# A nanobody against a universal stress protein, trial by trial

Target, a universal stress protein from Nitrospirota (possibly one domain of it): MKINTILVPTDFSELSNEAVDYAFSMAKRIGAKMVFMHTLEWPDHPDEMTPMADEGYAFMKDRGNAMLHDLVEQAEKEGLEASALLADGVPFVEIIQGARKHNADLIIMGTHGRTGFSHVMMGSQAEKVVRQAPCPVLTIKSPQHVFTPA

Binder, the starting nanobody: QVQLQESGGGLVQAGGSLRLSCAASERNFKYLTLGWFRQGPGKEREFAAAIRPSGDKTYYADSVKGRFTISRDNDKNTVYLQMNSLKPDDTAVYYCAASEEINNPDVDEEEEYDYWGQGTQVTVSS

The structures here, and every verdict on whether binding improves, come from computation rather than measurement. Residues are numbered sequentially along each chain.

The modelled site combines a helical face of the target, running from Ala58 to Glu76, with a neighbouring strand, Ala82 to Leu85, and the nearby Lys101 and His102. It mixes charged residues (Lys61, Asp62, Glu76) with a less polar patch (Leu68, Val72, Ala84).

The starting nanobody meets it mainly with two loops. In CDR1, the binder's Glu26 forms a salt bridge with Lys61, Arg27 packs against Ala58, Asn28 against Lys61, and Tyr31 against Asn65 and Ala66. In CDR3, Glu100 pairs with Lys61, while Glu101 hydrogen-bonds to Ser83 and His102. Ile102 sits among Leu68, His69, Val72 and Ala84, and its backbone bonds to that of Ala84. Asn103 packs on Val72 and hydrogen-bonds to Glu76 and to the backbone of Ala82.

Each trial mutates the running best. A variant takes over only if it is predicted to be better; otherwise its mutations are dropped.

## Trial 1: histidine for Arg27, lysine for Glu101, lysine for Ile102

Q: Does putting histidine in place of Arg27, lysine in place of Glu101 and lysine in place of Ile102 make this binder a better binder?

A: No, a far worse one, by prediction. The model finds no dependable pose, so only the old contacts can guide us. Arg27 packs on the target's Ala58, Glu101 bonds to Ser83 and His102, and Ile102 fills the less polar patch. A likely problem is Lys102, which brings a charge to where a greasy side chain was packed. The starting design remains the running best.

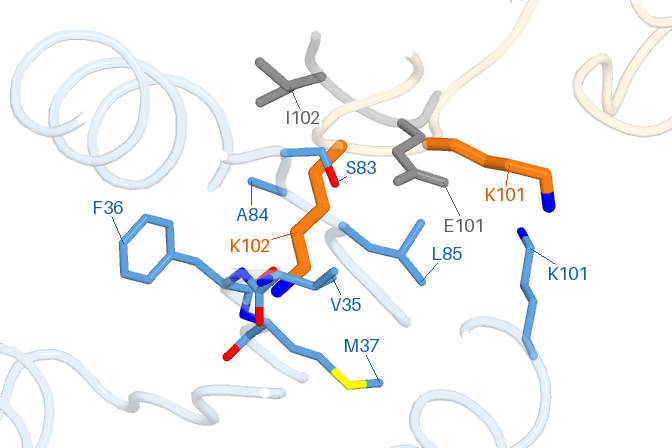
Lysine in place of Ile102 and of Glu101, laid onto the earlier design's pose near target residues Ser83, Ala84 and Lys101, with old side chains gray, new ones orange and the target's residues blue. Each close-up shows one of several predicted models, with close polar atoms joined by dashes; a bond that most other predictions lack is treated as absent in the text.

## Trial 2: histidine for Arg27, methionine for Tyr31, tyrosine for Asn103

Q: Imagine a version of this binder that differs from the running best only by histidine in place of Arg27, methionine in place of Tyr31 and tyrosine in place of Asn103. How would its affinity for the target compare?

A: Much lower predicted affinity than the running best, which stays. Again the variant's pose can't be trusted. In CDR1 the mutations replace Arg27 and the Tyr31 ring that packs on Asn65 and Ala66. In CDR3, tyrosine lacks the amide of Asn103, which may matter for the hydrogen bonds to Glu76 and the Ala82 backbone. The three effects can't be separated.

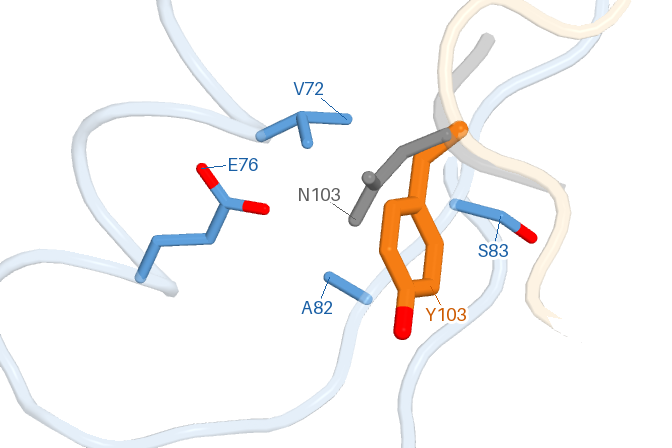
Tyrosine in place of Asn103, laid onto the earlier design's pose near target residues Val72, Glu76, Ala82 and Ser83.

## Trial 3: arginine for Asn28, tryptophan for Tyr31, arginine for Ile102

Q: Tag the variant with arginine in place of Asn28, tryptophan in place of Tyr31 and arginine in place of Ile102 with one of: better, worse, tie.

A: Worse, and by a large predicted margin. No reliable pose emerges. Asn28 and Tyr31 had packed on the target's helix, at Lys61 and at Asn65 and Ala66. Ile102 had packed beside Leu68 and Val72, where arginine's bulk and charge are probably unwelcome. The running best is unchanged.

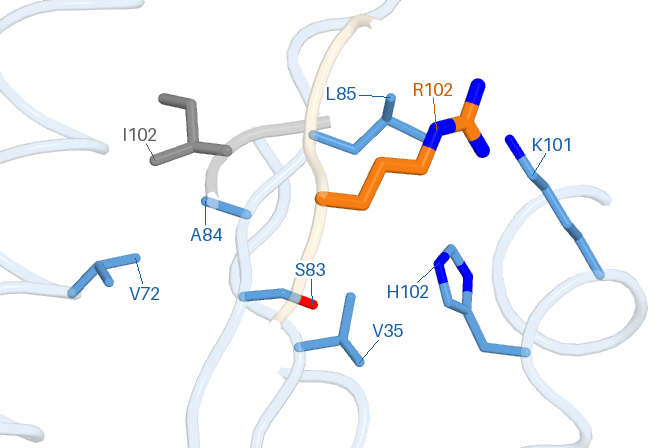
Arginine in place of Ile102, laid onto the earlier design's pose near target residues Val72, Ala84, Leu85 and His102.

## Trial 4: tryptophan for Arg27, serine for Asn28

Q: Does putting tryptophan in place of Arg27 and serine in place of Asn28 make this binder a better binder?

A: No, it's predicted to be about the same, so neither mutation is kept. Both positions are in CDR1. Trp27 still packs on the target's Ala58, just as Arg27 did. Ser28 makes only light contact with Lys61, Asp62 and Asn65, where Asn28 had packed on Lys61. The small change in contacts fits a tie, suggesting that neither original side chain is essential here.

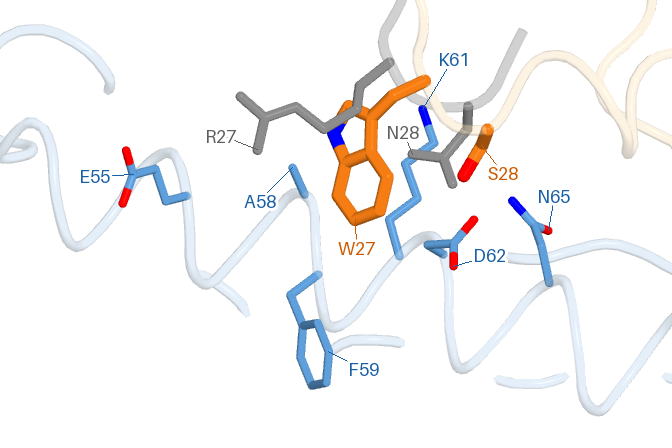
Serine in place of Asn28 and tryptophan in place of Arg27, near target residues Ala58, Lys61, Asp62 and Asn65.

## Trial 5: serine for Pro53, methionine for Pro105

Q: Imagine a version of this binder that differs from the running best only by serine in place of Pro53 and methionine in place of Pro105. How would its affinity for the target compare?

A: Higher predicted affinity than the running best, so both mutations carry forward. In CDR2, Pro53 had no steady contact, and Ser53 only grazes His69. The bigger change is in CDR3: Pro105 grazed Glu81, whereas Met105 packs on Lys33, Glu81, Ala82 and Ser83. Methionine's longer, flexible side chain probably covers more of the target, even though the Glu26 salt bridge with Lys61 disappears. The pair was not tested separately.

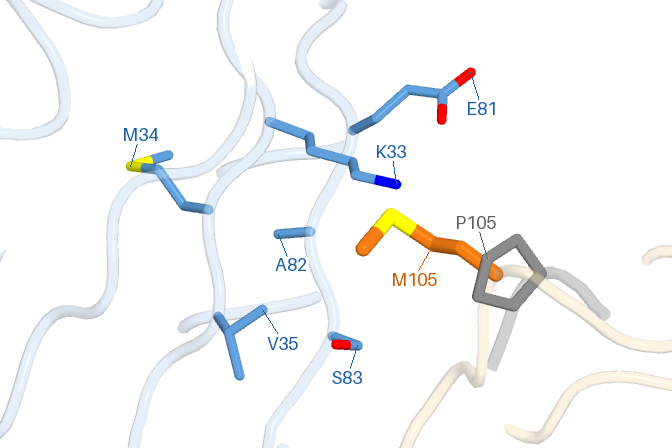
Methionine in place of Pro105, near target residues Lys33, Glu81, Ala82 and Ser83.

## Trial 6: threonine for Ser54, glycine for Glu101

Q: Tag the variant with threonine in place of Ser54 and glycine in place of Glu101 with one of: better, worse, tie.

A: Worse, with a large predicted drop, and no pose to rely on. In the running best, Ser54 in CDR2 hydrogen-bonds to Glu76, and Glu101 in CDR3 bonds to Ser83 and His102. Glycine has no side chain with which to replace Glu101's contacts, a plausible cause, though the threonine may contribute. Ser54 and Glu101 stay.

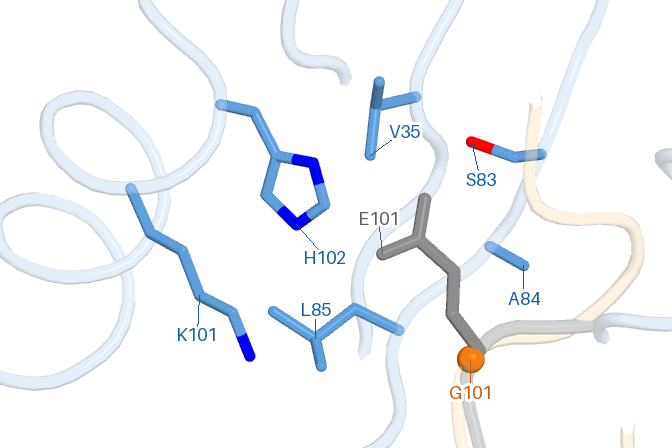
Glycine in place of Glu101, near target residues Ser83, Ala84, Lys101 and His102.

## Trial 7: serine for Asn28, phenylalanine for Tyr31

Q: Does putting serine in place of Asn28 and phenylalanine in place of Tyr31 make this binder a better binder?

A: No, it's predicted to be no different, and the running best stands. In CDR1, Asn28 now only grazes Lys61, Asp62 and Asn65; Ser28 gains a hydrogen bond to Asp62. Phe31 packs on Asn65, Ala66 and His69, as Tyr31 does. Since the two differ by one hydroxyl, the ring is probably what counts at position 31.

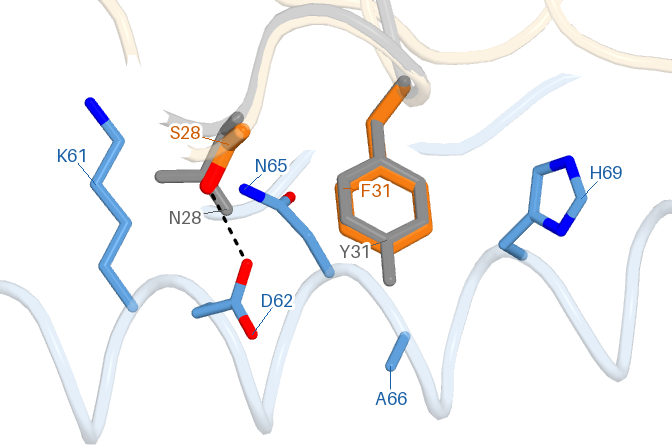
Phenylalanine in place of Tyr31 and serine in place of Asn28, near target residues Asp62, Asn65, Ala66 and His69.

## Trial 8: isoleucine for Glu100, glycine for Asn103

Q: Imagine a version of this binder that differs from the running best only by isoleucine in place of Glu100 and glycine in place of Asn103. How would its affinity for the target compare?

A: Lower predicted affinity than the running best, which is retained. Both positions are in CDR3. Ile100 gains packing on Leu85, where Glu100 only grazed the target. Gly103, however, loses the hydrogen bonds to Glu76 and the Ala82 backbone, and just brushes Val72, Ala82 and Ser83. Losing that polar side chain probably costs more than the new packing returns, although Met105 also loses contact with Lys33 and Glu81.

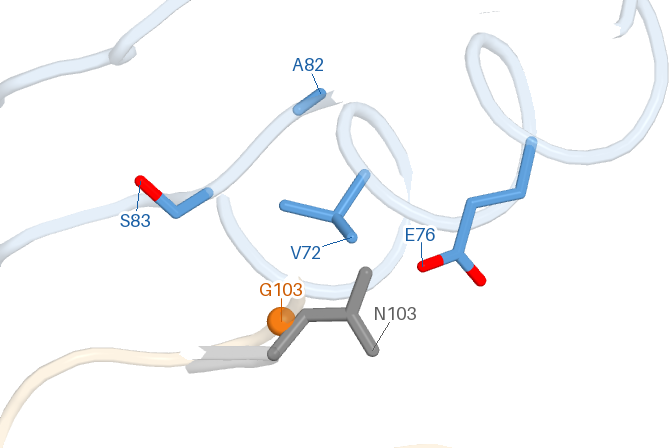
Glycine in place of Asn103, near target residues Val72, Glu76, Ala82 and Ser83.

## Trial 9: aspartate for Asn28, lysine for Glu100, leucine for Asn104

Q: Tag the variant with aspartate in place of Asn28, lysine in place of Glu100 and leucine in place of Asn104 with one of: better, worse, tie.

A: Better, by prediction, and all three mutations join the running best. In CDR1, Asp28 gains a hydrogen bond to Asn65 but lies close to the like-charged Asp62. In CDR3, Lys100 and Leu104 make only light contact, with Ala84 and Ser83, much as their predecessors did. The Glu26 salt bridge with Lys61 returns. The new polar contacts may help, but nothing here shows which mutation matters most.

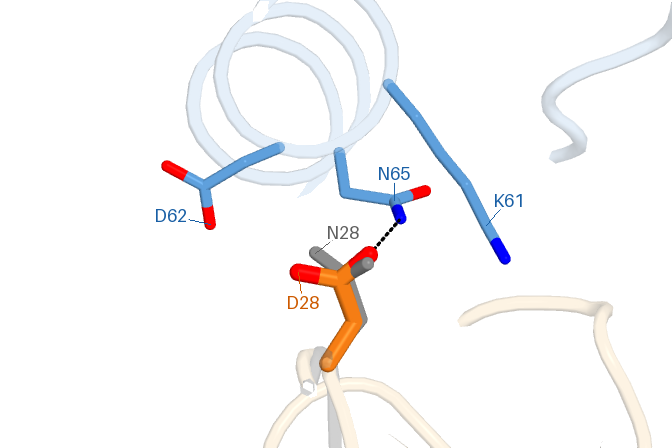
Aspartate in place of Asn28, near target residues Lys61, Asp62 and Asn65.

## Trial 10: leucine for Asp28, methionine for Lys57

Q: Does putting leucine in place of Asp28 and methionine in place of Lys57 make this binder a better binder?

A: No, a far worse one, by prediction, so Asp28 and Lys57 stay. Leu28 packs on Lys61 and Asp62, but the hydrogen bond to Asn65 goes. In CDR2, Lys57 has a salt bridge with Glu76, while Met57 finds no steady contact. The Glu26 bridge to Lys61 vanishes too. Swapping charged side chains for greasy ones probably suits this charged part of the target poorly.

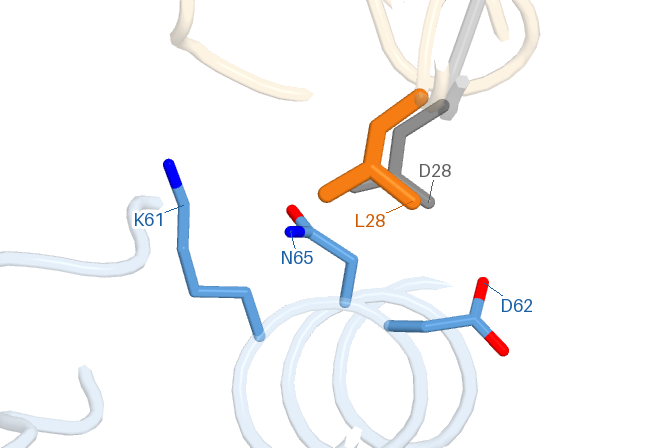
Leucine in place of Asp28, near target residues Lys61, Asp62 and Asn65.

## Trial 11: valine for Lys100, glutamine for Ile102

Q: Imagine a version of this binder that differs from the running best only by valine in place of Lys100 and glutamine in place of Ile102. How would its affinity for the target compare?

A: Comparable predicted affinity, so the running best doesn't change. In CDR3, Val100 makes slight contact with Ala84 and Leu85. Gln102 keeps the packing on His69 and Ala84 and the backbone bond to Ala84, and adds hydrogen bonds to Asn65 and His69. These gains may offset the loss of packing on Asn65. The Lys57 salt bridge with Glu76 also disappears, so its loss need not be ruinous.

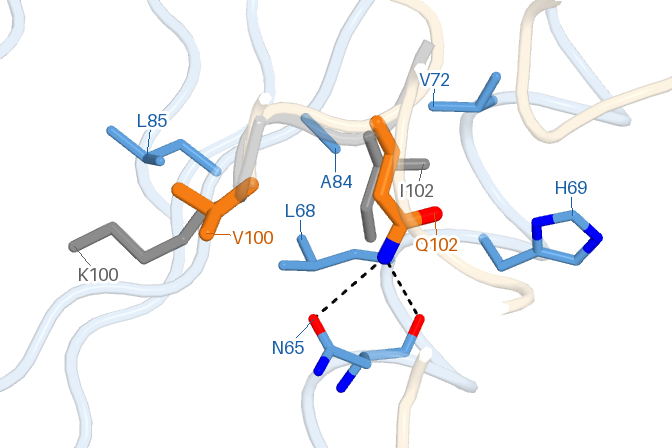
Glutamine in place of Ile102 and valine in place of Lys100, near target residues Asn65, His69, Ala84 and Leu85.

## Trial 12: asparagine for Asp28, glutamate for Tyr31

Q: Tag the variant with asparagine in place of Asp28 and glutamate in place of Tyr31 with one of: better, worse, tie.

A: Worse, by a wide predicted margin, and without a trustworthy pose. The first mutation restores the starting residue at position 28. The second removes the ring that packs on Asn65, Ala66 and His69, and a charged, non-aromatic glutamate is probably a poor substitute. The running best keeps Asp28 and Tyr31.

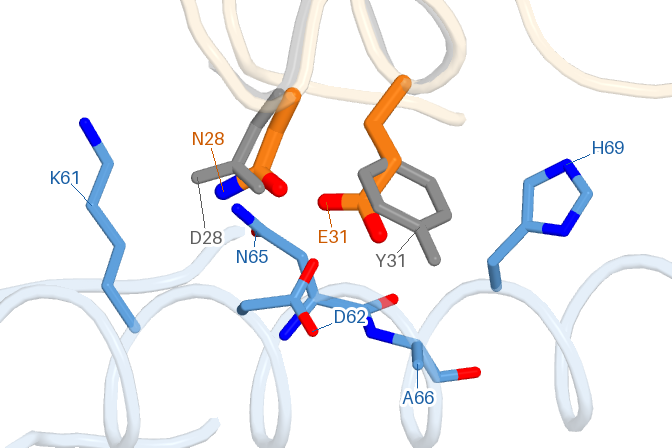
Glutamate in place of Tyr31 and asparagine in place of Asp28, laid onto the earlier design's pose near target residues Asp62, Asn65, Ala66 and His69.

## Trial 13: threonine for Ser54, isoleucine for Asn103

Q: Does putting threonine in place of Ser54 and isoleucine in place of Asn103 make this binder a better binder?

A: No, a far worse one, by prediction, and it is set aside. The whole pose shifts. Thr54 trades the hydrogen bond to Glu76 for contacts with His69. Ile103 packs on His69, Val72 and Ala84, but can't replace Asn103's side-chain hydrogen bonds to Glu76 and the Ala82 backbone. New salt bridges appear elsewhere, including the binder's Lys30 with Asp62, yet the verdict suggests they don't compensate.

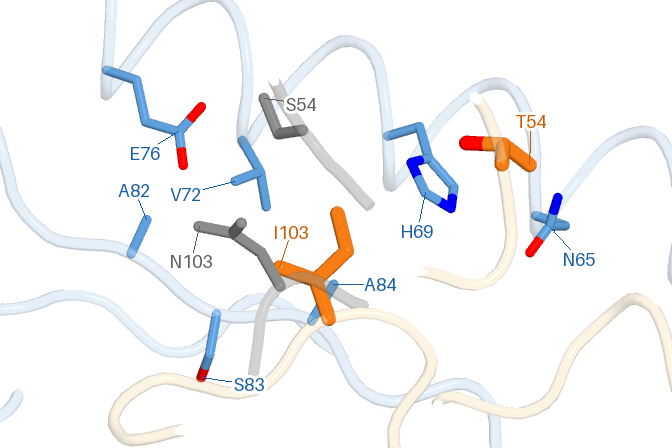
Isoleucine in place of Asn103 and threonine in place of Ser54, near target residues His69, Val72, Glu76 and Ala84.

## Trial 14: lysine for Ser53, serine for Asn103

Q: Imagine a version of this binder that differs from the running best only by lysine in place of Ser53 and serine in place of Asn103. How would its affinity for the target compare?

A: Much lower predicted affinity than the running best, which holds. Lys53 packs on His69, which Ser53 only grazes, and the binder's Arg52 gains a salt bridge with Glu76. Ser103 keeps the bond to Glu76 but loses the packing on Val72 and the bond to the Ala82 backbone. Serine is probably too short to do all of asparagine's work, though the contacts don't fully explain so large a drop.

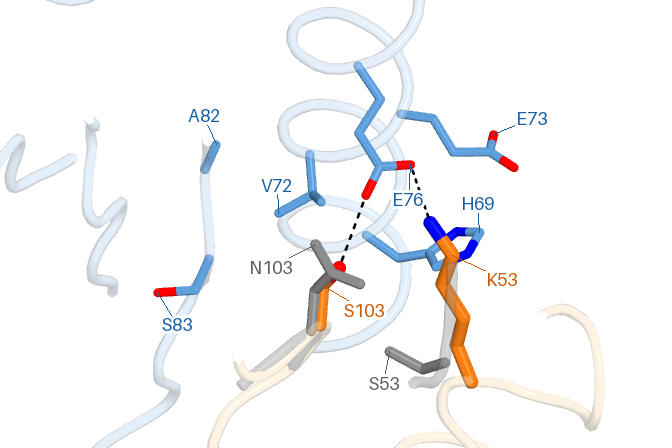
Serine in place of Asn103 and lysine in place of Ser53, near target residues His69, Val72, Glu76 and Ala82.

## Trial 15: tryptophan for Glu101, asparagine for Ile102

Q: Tag the variant with tryptophan in place of Glu101 and asparagine in place of Ile102 with one of: better, worse, tie.

A: Worse, again by a large predicted margin, with no firm pose. Glu101 in the running best bonds to Ser83 and His102 and also forms a salt bridge with Lys101. Tryptophan has no negative charge to offer that lysine, a likely cost. Asn102 replaces the isoleucine that packs on Asn65, His69 and Ala84. Both original residues remain.

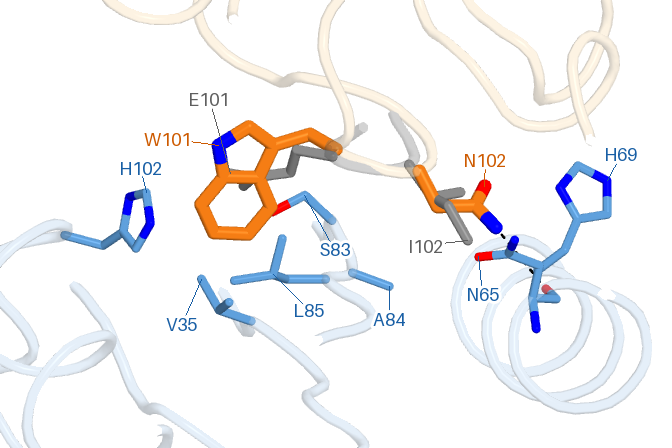
Tryptophan in place of Glu101 and asparagine in place of Ile102, near target residues Asn65, His69, Ser83 and His102.

## Trial 16: histidine for Tyr31, tyrosine for Glu101, leucine for Ile102

Q: Does putting histidine in place of Tyr31, tyrosine in place of Glu101 and leucine in place of Ile102 make this binder a better binder?

A: No, it's predicted to be far worse, and the pose is too uncertain to read. The running best stays. Leu102 is a mild change in character from isoleucine, whereas Tyr101 gives up the negative charge that pairs with Lys101. That loss is a reasonable suspect, but His31 also replaces the ring that packs on the helix, and nothing separates the three.

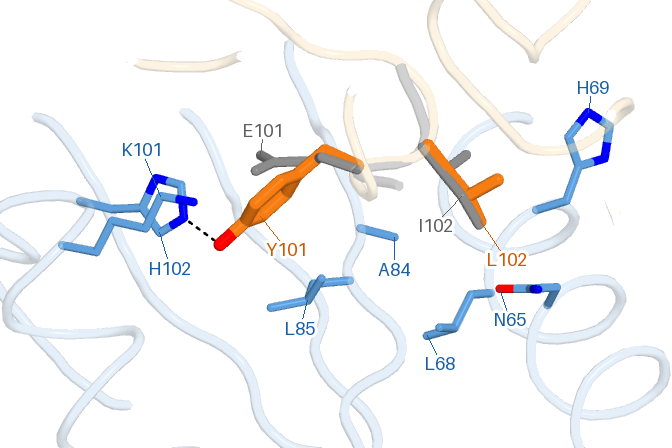
Tyrosine in place of Glu101 and leucine in place of Ile102, near target residues His69, Ala84, Lys101 and His102.

## Trial 17: valine for Ser53, glutamate for Ser54, phenylalanine for Ile102

Q: Imagine a version of this binder that differs from the running best only by valine in place of Ser53, glutamate in place of Ser54 and phenylalanine in place of Ile102. How would its affinity for the target compare?

A: Far lower predicted affinity than the running best, which survives intact. There is no dependable pose. Ser54 hydrogen-bonds to Glu76, so Glu54 would probably set two negative charges against each other. Phe102 is bulkier than the isoleucine packed on Asn65, His69 and Ala84, and may add to the trouble.

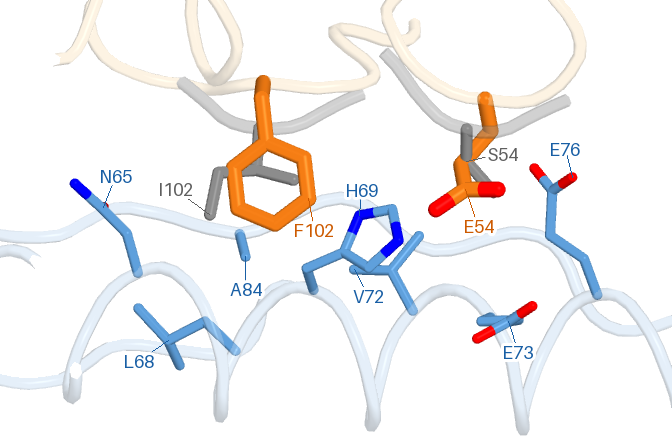
Phenylalanine in place of Ile102 and glutamate in place of Ser54, near target residues His69, Val72, Glu76 and Ala84.

## Trial 18: asparagine for Tyr31, leucine for Ser53, aspartate for Ile102

Q: Tag the variant with asparagine in place of Tyr31, leucine in place of Ser53 and aspartate in place of Ile102 with one of: better, worse, tie.

A: Worse, by a large predicted margin, and the model can't place it with confidence. Asn31 gives up the ring that packs on Asn65, Ala66 and His69. Asp102 puts a charge where isoleucine packs, probably a poor exchange. Leu53 replaces a serine that only grazes His69. None of the three is adopted.

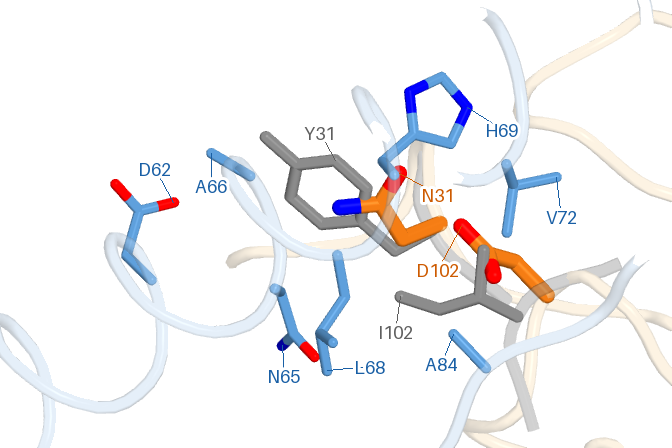
Aspartate in place of Ile102 and asparagine in place of Tyr31, laid onto the earlier design's pose near target residues Asn65, Ala66, His69 and Ala84.

## The overall best design

The overall best is the running best from Trial 9. It carries Asp28, Ser53, Lys100, Leu104 and Met105, and is predicted to be far better than the starting nanobody. Its modelled interface is only moderately certain.

Final nanobody: QVQLQESGGGLVQAGGSLRLSCAASERDFKYLTLGWFRQGPGKEREFAAAIRSSGDKTYYADSVKGRFTISRDNDKNTVYLQMNSLKPDDTAVYYCAASKEINLMDVDEEEEYDYWGQGTQVTVSS

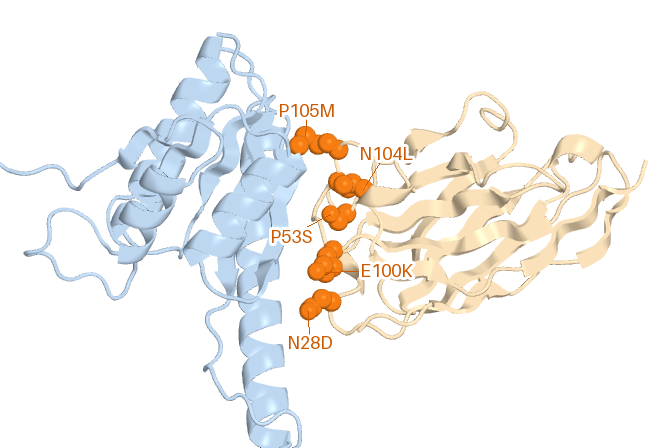
The whole final complex, with the target in pale blue, the binder in pale orange and the side chains that differ from the start as orange spheres.

## What this target wants from a binder

The predictions favor a CDR3 that reads the strand and the helix together. Position 101 favors glutamate, which can bond to Ser83 and His102 and pair with Lys101; every replacement fell far behind, though always alongside other mutations. Position 102 favors isoleucine, with glutamine the one tolerated alternative. Charged residues fared badly there, but so did leucine and phenylalanine in combination, so greasiness alone isn't enough. Position 103 favors asparagine, whose size and polarity serve Val72, Glu76 and the Ala82 backbone at once; the variants with tyrosine, glycine, isoleucine or serine there all ranked lower. Position 105 appears to reward a long, flexible, nonpolar side chain such as methionine.

In CDR1, position 31 favors a tyrosine or phenylalanine ring against Asn65, Ala66 and His69. Position 28 is more forgiving: serine was tolerated, and aspartate arrived with an improvement. In CDR2, small Ser54 suits Glu76, and Lys57 offers it a positive partner, though that salt bridge may not be indispensable.

The things to avoid are a negative charge facing Glu76, a charged side chain at position 102, and trading polar contacts for grease at position 103. The mutations were always tested in groups, so these are leanings to test singly, and real binding remains unknown.